Side-chain changes in a nanobody designed against a Streptomyces S1 domain protein

The starting design is a nanobody (VHH) that sits against the strands and loops of its target, an S1 RNA-binding domain-containing protein from Streptomyces, mainly through CDR2, CDR3 and nearby framework. Every structure and every effect on binding described here comes from computation, not from measurement. Numbering is sequential along each chain.

Target: MRSFLLAKEPGQIVAGTVAEVHHFGVLVHLDGELDGLCTGFIRVPDLTWSRIDHPSEVAEAGRRITAEVITAETRSGQVTLSMKGRLPH

Starting design: EVQLVESGGGLVQPGGSLRLSCAASGRTSSLIGMGWFRQAPGQEREFVALIYLDTGDTDYSDSAKGRFTISRDNAKNTVYLQMNSLKPEDTGVYFCAAARLGRRLKLYWGQGTQVTVSS

In silico complex, binder last:
Amino acid sequence: MRSFLLAKEPGQIVAGTVAEVHHFGVLVHLDGELDGLCTGFIRVPDLTWSRIDHPSEVAEAGRRITAEVITAETRSGQVTLSMKGRLPH
Amino acid sequence: EVQLVESGGGLVQPGGSLRLSCAASGRTSSLIGMGWFRQAPGQEREFVALIYLDTGDTDYSDSAKGRFTISRDNAKNTVYLQMNSLKPEDTGVYFCAAARLGRRLKLYWGQGTQVTVSS
């Protein structure tokens, strides 16, 4: 986990699989992380340029996605991501 | 655990305003965001607004946008919902929610505060 997180830096493009979809955001299992971990998180404003009622409009568990790293927080083990630059409006 | 206490509900006439408050206590340092949901009798609980506590970024439902404003006071672990231009369809129980992000996202809910908009 530590070396995985240290390799992540802002602006990097990563791939992963959507794990959970919630009102507050979307959890993502990133490629290369250990099974059972889910370090990726996309906040609602970072999902799309368009207004949405619920993240499930643009994300579904099991779907493959790419995203840009905003921050990688070794304290919490979380990688905050954005899909805004990856999808058309 | 996290405890949430709402206040500020009441009876108001159409076009009026109310300010809701939600104070969080307990293990609050790991909260990523707080928000408001509402439920009218016989209806599903619906999203109203949220705010991320570290950035201040917000999101609103279509019905809230332009009329309601969510804000935060991190020193008091409190969020507010300023509700202006209230309409009868805004009537319902307003619940505070808080999200903690760990290996999973966990939601905590308050008891709710009644808002009634009636002439």
């Amino acid at each position: 986990m530590r070396s995985f997180l240290l390799a992540k830096e802002p602006g990097q493009i990563v791939a992963g699989t959507v794990a959970e979809v919630h009102h507050f955001g979307v959890l993502v299992h990133l490629d290369g992380e250990l099974d059972g971990l889910c370090t990726g998180f996309i906040r609602v404003p970072d999902l799309t340029w368009s207004r949405i009622d619920h993240p499930s409009e643009v994300a579904e568990a099991g779907r493959r996605i790419t995203a840009e790293v905003i921050t990688a927080e070794t304290r919490s083990g979380q990688v905050t991501l954005s899909m805004k630059g990856r999808l058309p409006h | 655990e996290v405890q949430l206490v709402e206040s500020g509900g009441g009876l108001v006439q159409p076009g009026g305003s109310l300010r809701l408050s939600c104070a969080a206590s307990g293990r609050t340092s790991s909260l990523i965001g707080m928000g408001w949901f509402r439920q009218a009798p016989g209806q599903e609980r619906e999203f109203v607004a949220l705010i991320y506590l570290d950035t201040g970024d917000t999101d609103y439902s279509d019905s809230a946008k332009g009329r309601f404003t969510i804000s935060r006071d991190n020193a008091k672990n409190t969020v507010y919902l300023q509700m202006n231009s209230l309409k009868p369809e805004d009537t319902g129980v307003y619940f505070c929610a808080a999200a903690r992000l760990g290996r999973r996202l966990k939601l905590y809910w308050g008891q709710g505060t009644q808002v009634t908009v009636s002439s």

The binder's L50, A99 and L107 gather around target F24, while its Y52 hydrogen-bonds to the backbone of target F24 and V44. Binder I32, L101 and L105 cover target F41. Salt bridges join binder D54, D62 and R104 to target R43, R51 and E20, respectively. All changes are to the binder, and each round is built on and compared with the best design so far.

Round 1 tests T58M+A99I+G102N. T58 grazes target P45, A99 rests on target F24, and the G102 backbone hydrogen-bonds to target Q78. The variant is much less likely to bind, by the model, and is dropped. It has no reliable pose, so crowding by the larger CDR3 side chains is only a possible explanation.

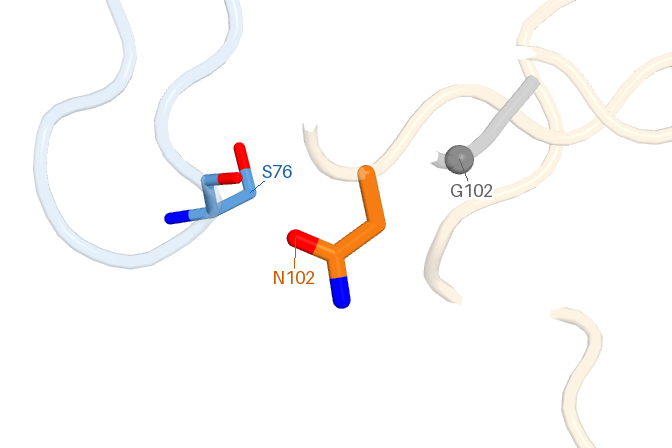
G102N near target S76, with the old side chain gray, the new one orange and target residues blue. The close-ups each come from a single predicted structure, whose polar contacts are dashed; the description keeps to bonds found in a majority of the models.

Round 2 makes I32V+D59Y+L107T, at positions that contact target F41, V44 and F24, respectively. The set is predicted to improve binding and becomes the best design so far. Y59 lies against target V44 and P45 and hydrogen-bonds to the backbone of target I52. Binder L50 also gains contact with target V44, and binder D62 is no longer close to the like-charged target D53. Since V32 and T107 both give up packing, the tyrosine is a plausible contributor, though it is not tested alone.

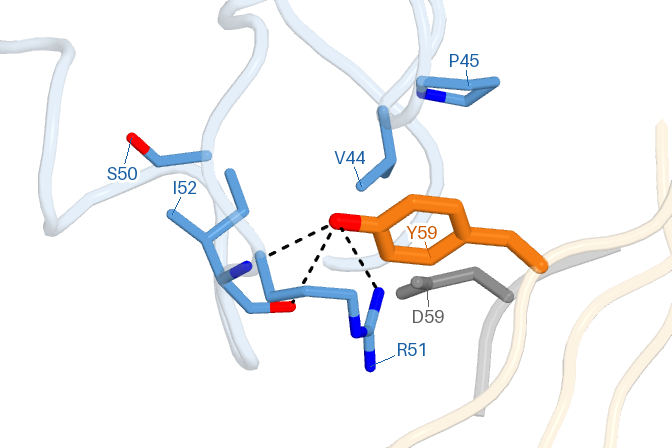
D59Y with target V44, P45 and I52.

Round 3 tries Y52D+Y59F+L101N. Both tyrosines hydrogen-bond to the target backbone and touch target P45, and L101 meets target F41 and Q78. The changes are predicted to impair binding severely and are discarded. No dependable pose emerges, perhaps because both tyrosine hydroxyls and considerable nonpolar surface disappear together.

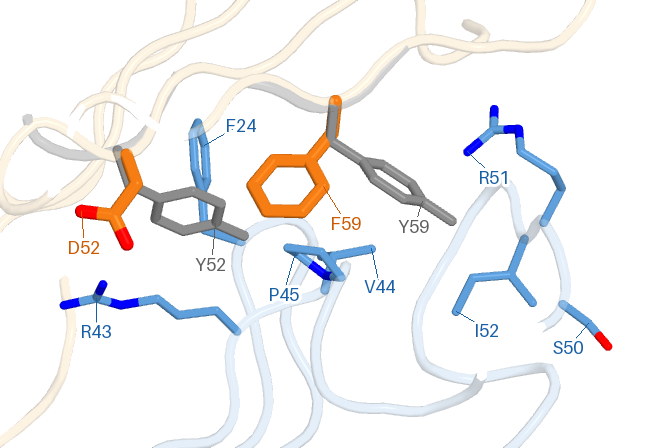
Y59F and Y52D, laid onto the earlier pose, with target F24, V44, P45 and I52.

In round 4, Y52Q+R104K+T107Y replaces the tyrosine lying on target R43 and P45, an arginine now only brushing target E20 and L27, and a threonine at the edge of target F24. By the model, this variant is far less likely to bind, and it is set aside. Its placement is uncertain. Glutamine can form hydrogen bonds but may lack the reach and flat surface of tyrosine.

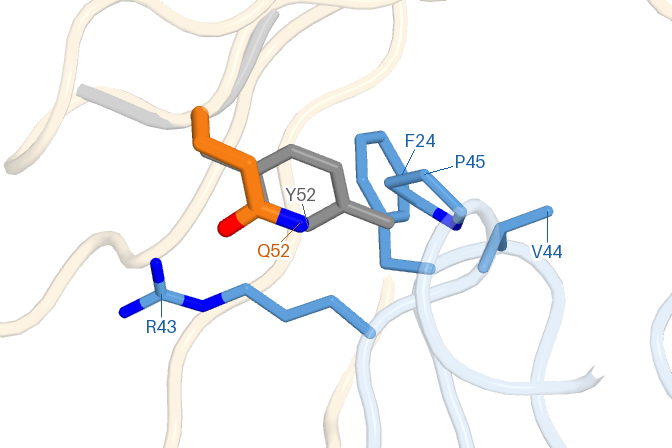
Y52Q, laid onto the earlier pose, with target F24, R43, V44 and P45.

Round 5 applies T55Q+A98I+R104K to residues in light contact: T55 with target R43, A98 with target F24, and R104 with target E20 and L27. The combination is predicted to impair binding and is not kept. The new side chains remain peripheral, and binder Y52 even gains packing, so the contacts do not explain the result.

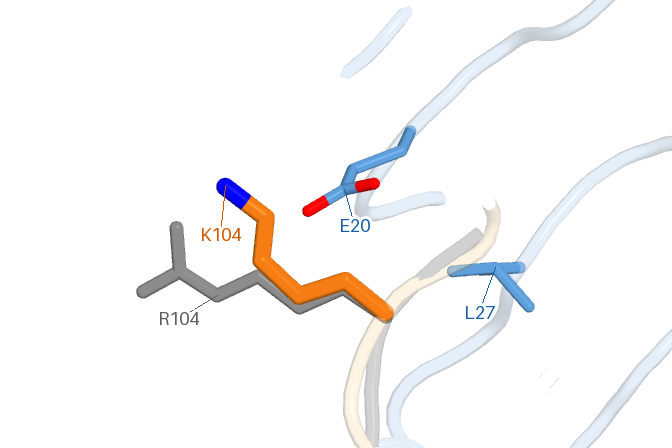
R104K with target E20 and L27.

Round 6 introduces D54Q+R104W+L105I. D54 pairs with target R43, R104 skirts target E20, and L105 lies across target H22, L27 and F41. Predicted binding is about the same, and the round 2 design stays. The salt bridge is lost, while I105 packs against target E20 and bonds to it through its own backbone. Gains and losses may cancel.

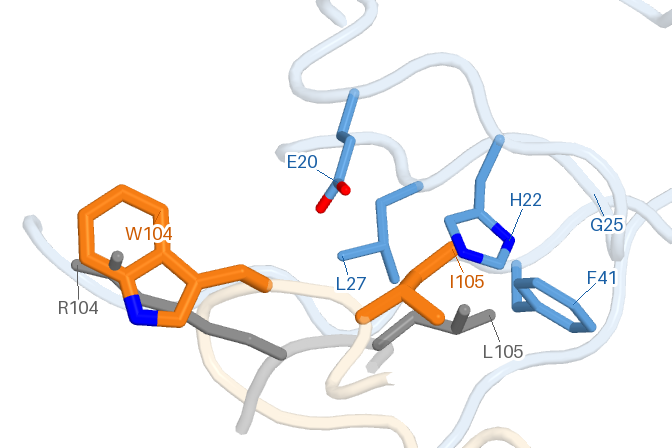
L105I and R104W with target E20, H22, L27 and F41.

Round 7, Y52K+Y59W+T107A, alters both backbone-bonding tyrosines and the threonine bordering target F24. A large impairment of binding is predicted, and the variant is dropped. The model cannot place it reliably. A lysine at position 52 would remove the ring and bring positive charge near target R43, which may contribute.

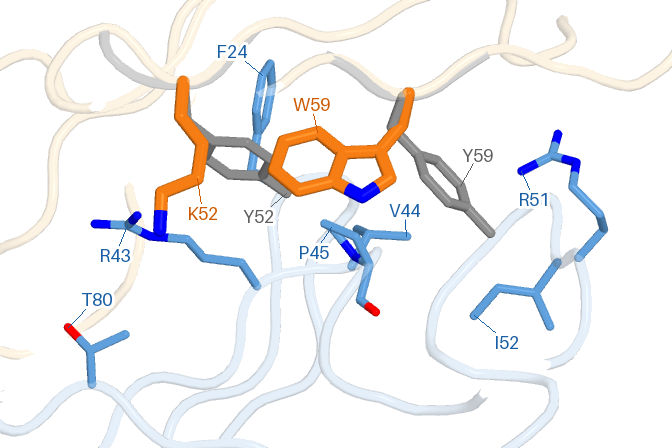
Y52K and Y59W, laid onto the earlier pose, with target R43, V44, P45 and I52.

Round 8 tests G33S+Y59V+R104Y. G33 and R104 lightly touch target F24 and E20, respectively, and Y59 bonds to the backbone of target I52. The model rates the variant less likely to bind, so it is not retained. S33 gains packing against target F24, and V59 still meets target V44 and P45, but the bond to target I52 is gone. That loss may outweigh the added packing.

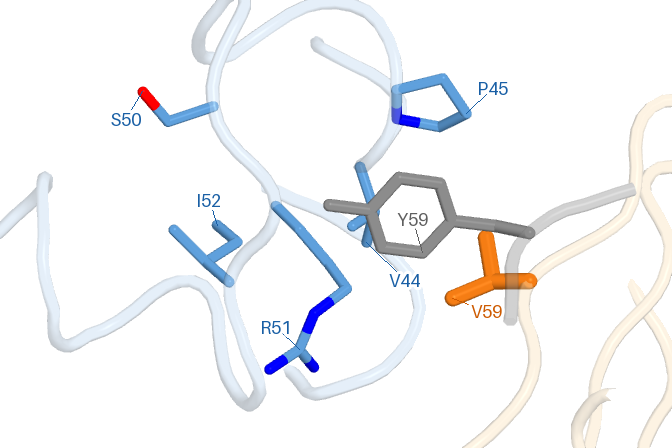
Y59V with target V44, P45 and I52.

Round 9 makes V32T+Y59V+L101E. V32 has no persistent contact, Y59 spans target V44, P45 and I52, and L101 leans on target F41 and Q78. These changes are predicted to impair binding greatly and are rejected. E101 hydrogen-bonds to target S76 but leaves target F41, and V59 again lacks the backbone bond. A carboxylate is probably a poor substitute for leucine beside a phenyl ring.

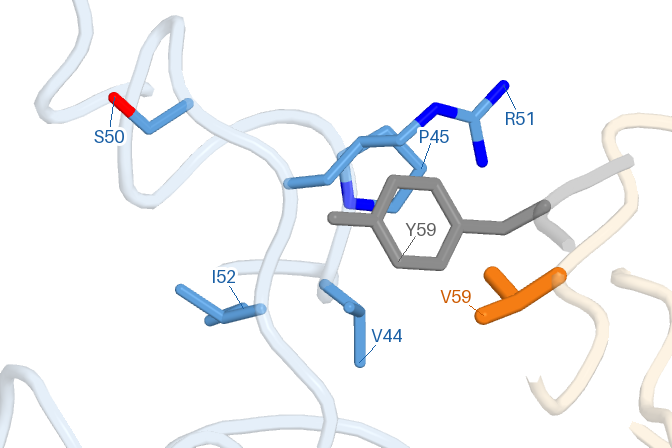
Y59V with target V44, P45, S50, R51 and I52.

In round 10, G33I+L50F+L105T alters a glycine beside target F24, a leucine on target F24 and V44, and a leucine on target H22, L27 and F41. The result is less likely to bind, by the model, and is dropped. T105 hydrogen-bonds to target E20 and H22, I33 meets target F24 and F41, and F50 trades target V44 for H23. Binder F47, A97 and W109 lose contacts, suggesting that the added bulk shifts the fit.

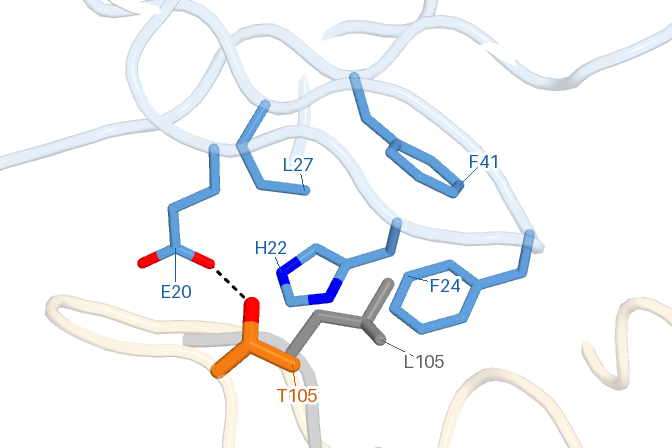
L105T with target E20, H22 and F24.

Round 11 combines Y59D+A98I+L105I. Y59 covers target V44 and P45, A98 grazes target F24, and L105 sits on target H22, L27 and F41. Binding is predicted to be strongly impaired, and none of the changes is kept. D59 makes only faint contact, and binder D62 is again near target D53. Because L105I also appears in the neutral round 6, suspicion falls more on Y59D or A98I.

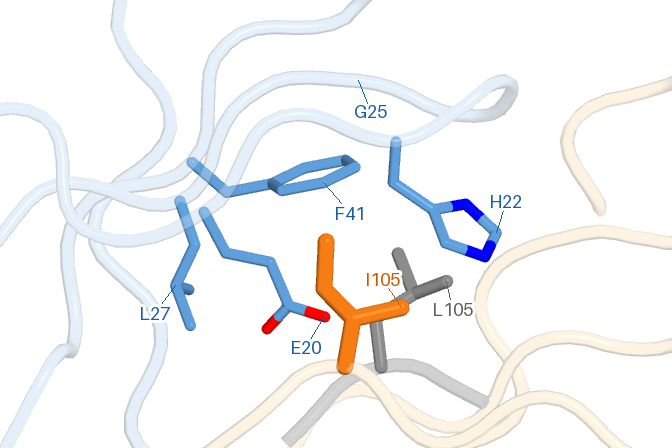
L105I with target E20, H22, L27 and F41.

Round 12 tries V32F+Y52R+D54E. V32 has no steady partner, Y52 bonds to the backbone of target F24 and V44, and D54 pairs with target R43. The variant is far less likely to bind, by the model, and is discarded. No trustworthy pose is found. Like lysine, arginine at position 52 may be repelled by target R43.

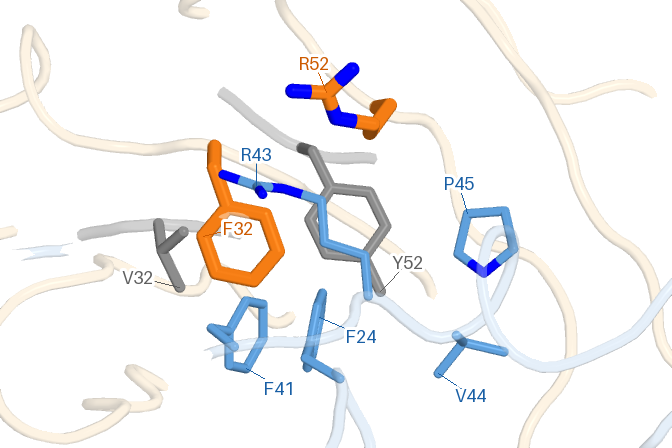
Y52R and V32F with target F24, F41 and R43.

Round 13 introduces D54E+T55S+L105Y. D54 forms a salt bridge with target R43, T55 brushes the same arginine, and L105 contacts target H22, L27 and F41. Together they are predicted to improve binding, giving a new best design so far. E54 now pairs with target R75, S55 hydrogen-bonds to target R43, and Y105 lies on target H22 and L27. Engaging both arginines may help, as may the broad tyrosine ring, but their contributions cannot be separated.

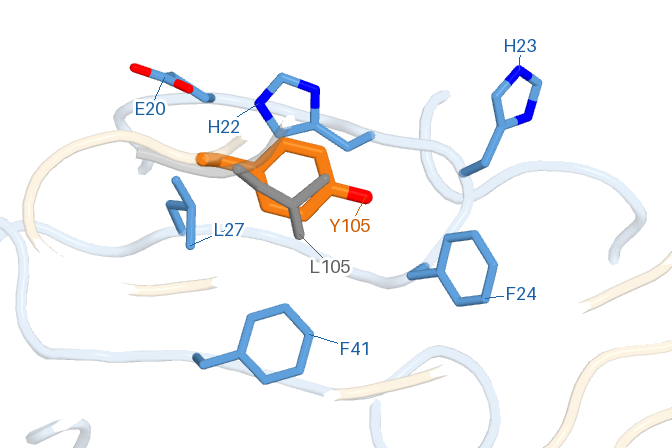
L105Y with target H22, L27 and F41.

Round 14 applies Y59W+A98I+G102L to that design. Y59 bonds to the backbone of target I52, A98 borders target F24, and the G102 backbone bonds to target Q78. The variant is less likely to bind, by the model, and is not kept. W59 preserves the tyrosine's contacts and adds target R51, whereas L102 loses its hydrogen bond. Glycine may permit a loop shape that larger residues disfavor.

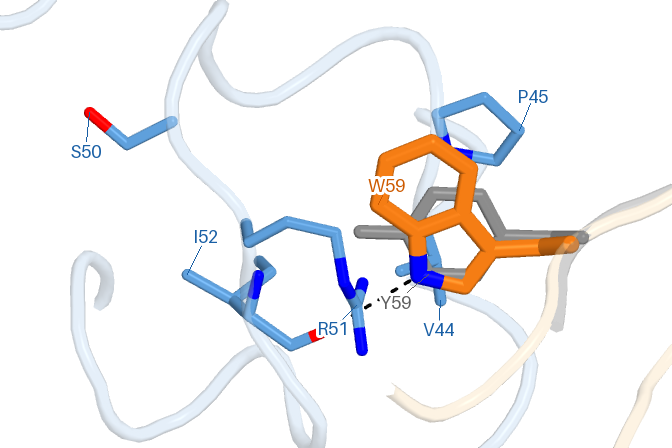
Y59W with target V44, P45, R51 and I52.

Round 15 tests G33W+M34F+L50A. G33 and M34 lie at the margin of target F24, and L50 presses against target F24 and V44. The set is predicted to impair binding sharply and is dropped. W33 reaches target H23 and F24, but F34 and A50 have no stable contact, and binder Y59 and Y60 lose their hydrogen bonds to target I52 and R51. Bulk added in CDR1 apparently cannot replace the leucine and may displace CDR2.

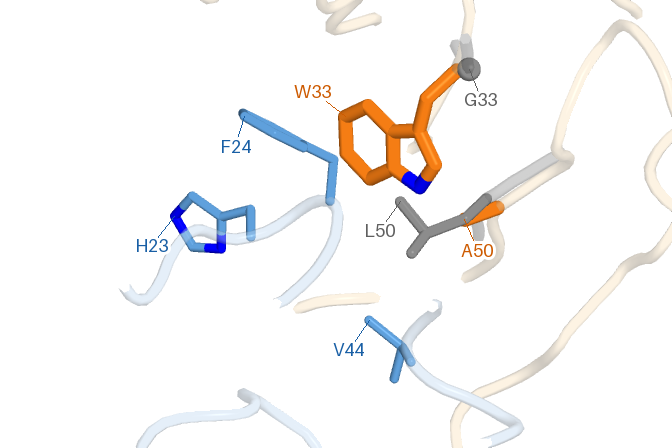
L50A and G33W with target H23, F24 and V44.

In round 16, Y52Q+S55F+G102T replaces residues that hydrogen-bond to the target backbone, target R43 and target Q78, respectively. By the model, binding becomes much less likely, and the variant is set aside. Its pose is unresolved, as in every earlier variant lacking Y52, which points to that tyrosine without clearing the other changes.

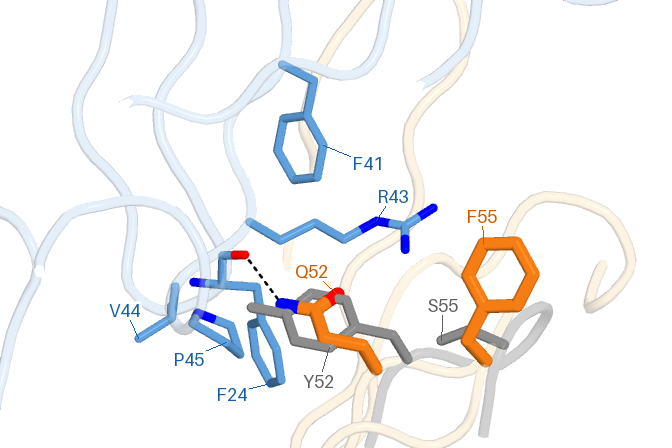
Y52Q and S55F with target F24, R43, V44 and P45.

Round 17 makes E54K+Y59M+Y105R. E54 pairs with target R75, Y59 bonds to the backbone of target I52, and Y105 rests on target H22 and L27. The changes are predicted to impair binding heavily and are rejected. K54 and R105 form salt bridges with target E73 and E20, but M59 lacks the backbone bond and R105 leaves target H22. The new charge pairs seem not to repay those losses.

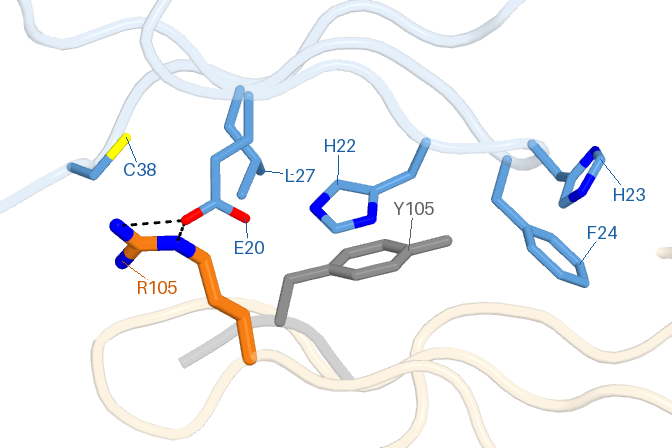
Y105R with target E20, H22 and L27.

The best design overall comes from round 13. It carries I32V+D54E+T55S+D59Y+L105Y+L107T, has a confidently modelled interface, and is predicted to be more likely to bind than the start.

Final design: EVQLVESGGGLVQPGGSLRLSCAASGRTSSLVGMGWFRQAPGQEREFVALIYLESGDTYYSDSAKGRFTISRDNAKNTVYLQMNSLKPEDTGVYFCAAARLGRRYKTYWGQGTQVTVSS

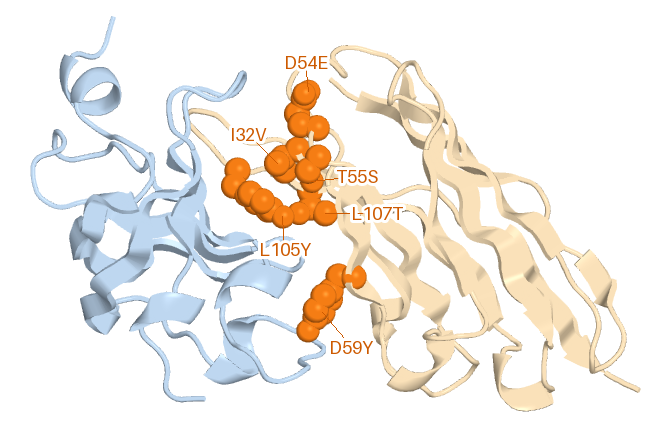
The final complex, with the target pale blue, the binder pale orange and side chains that differ from the start as orange spheres.

The predictions favor a binder whose CDR2 side chains both pack against the target and hydrogen-bond to its backbone. Tyrosine does this at position 52, with target F24 and V44, and at position 59, with target I52. The evidence is most consistent for Y52, although no change is tested alone. Nearby, the favored design meets the target's arginines with acidic or small polar groups: binder E54 with R75, binder S55 and D57 with R43, and binder D62 with R51.

On the nonpolar patch, the predictions favor leucine at binder position 50 against target F24 and V44, leucine at 101 against target F41, and a broad side chain such as tyrosine at 105 over target H22 and L27. They also favor small residues at binder positions 33, 98 and 99 around target F24, and glycine at 102 beside target Q78. They disfavor sets of changes that remove either CDR2 tyrosine, add bulk at those small positions, put a polar group at 101, or gain salt bridges at the expense of packing and backbone hydrogen bonds.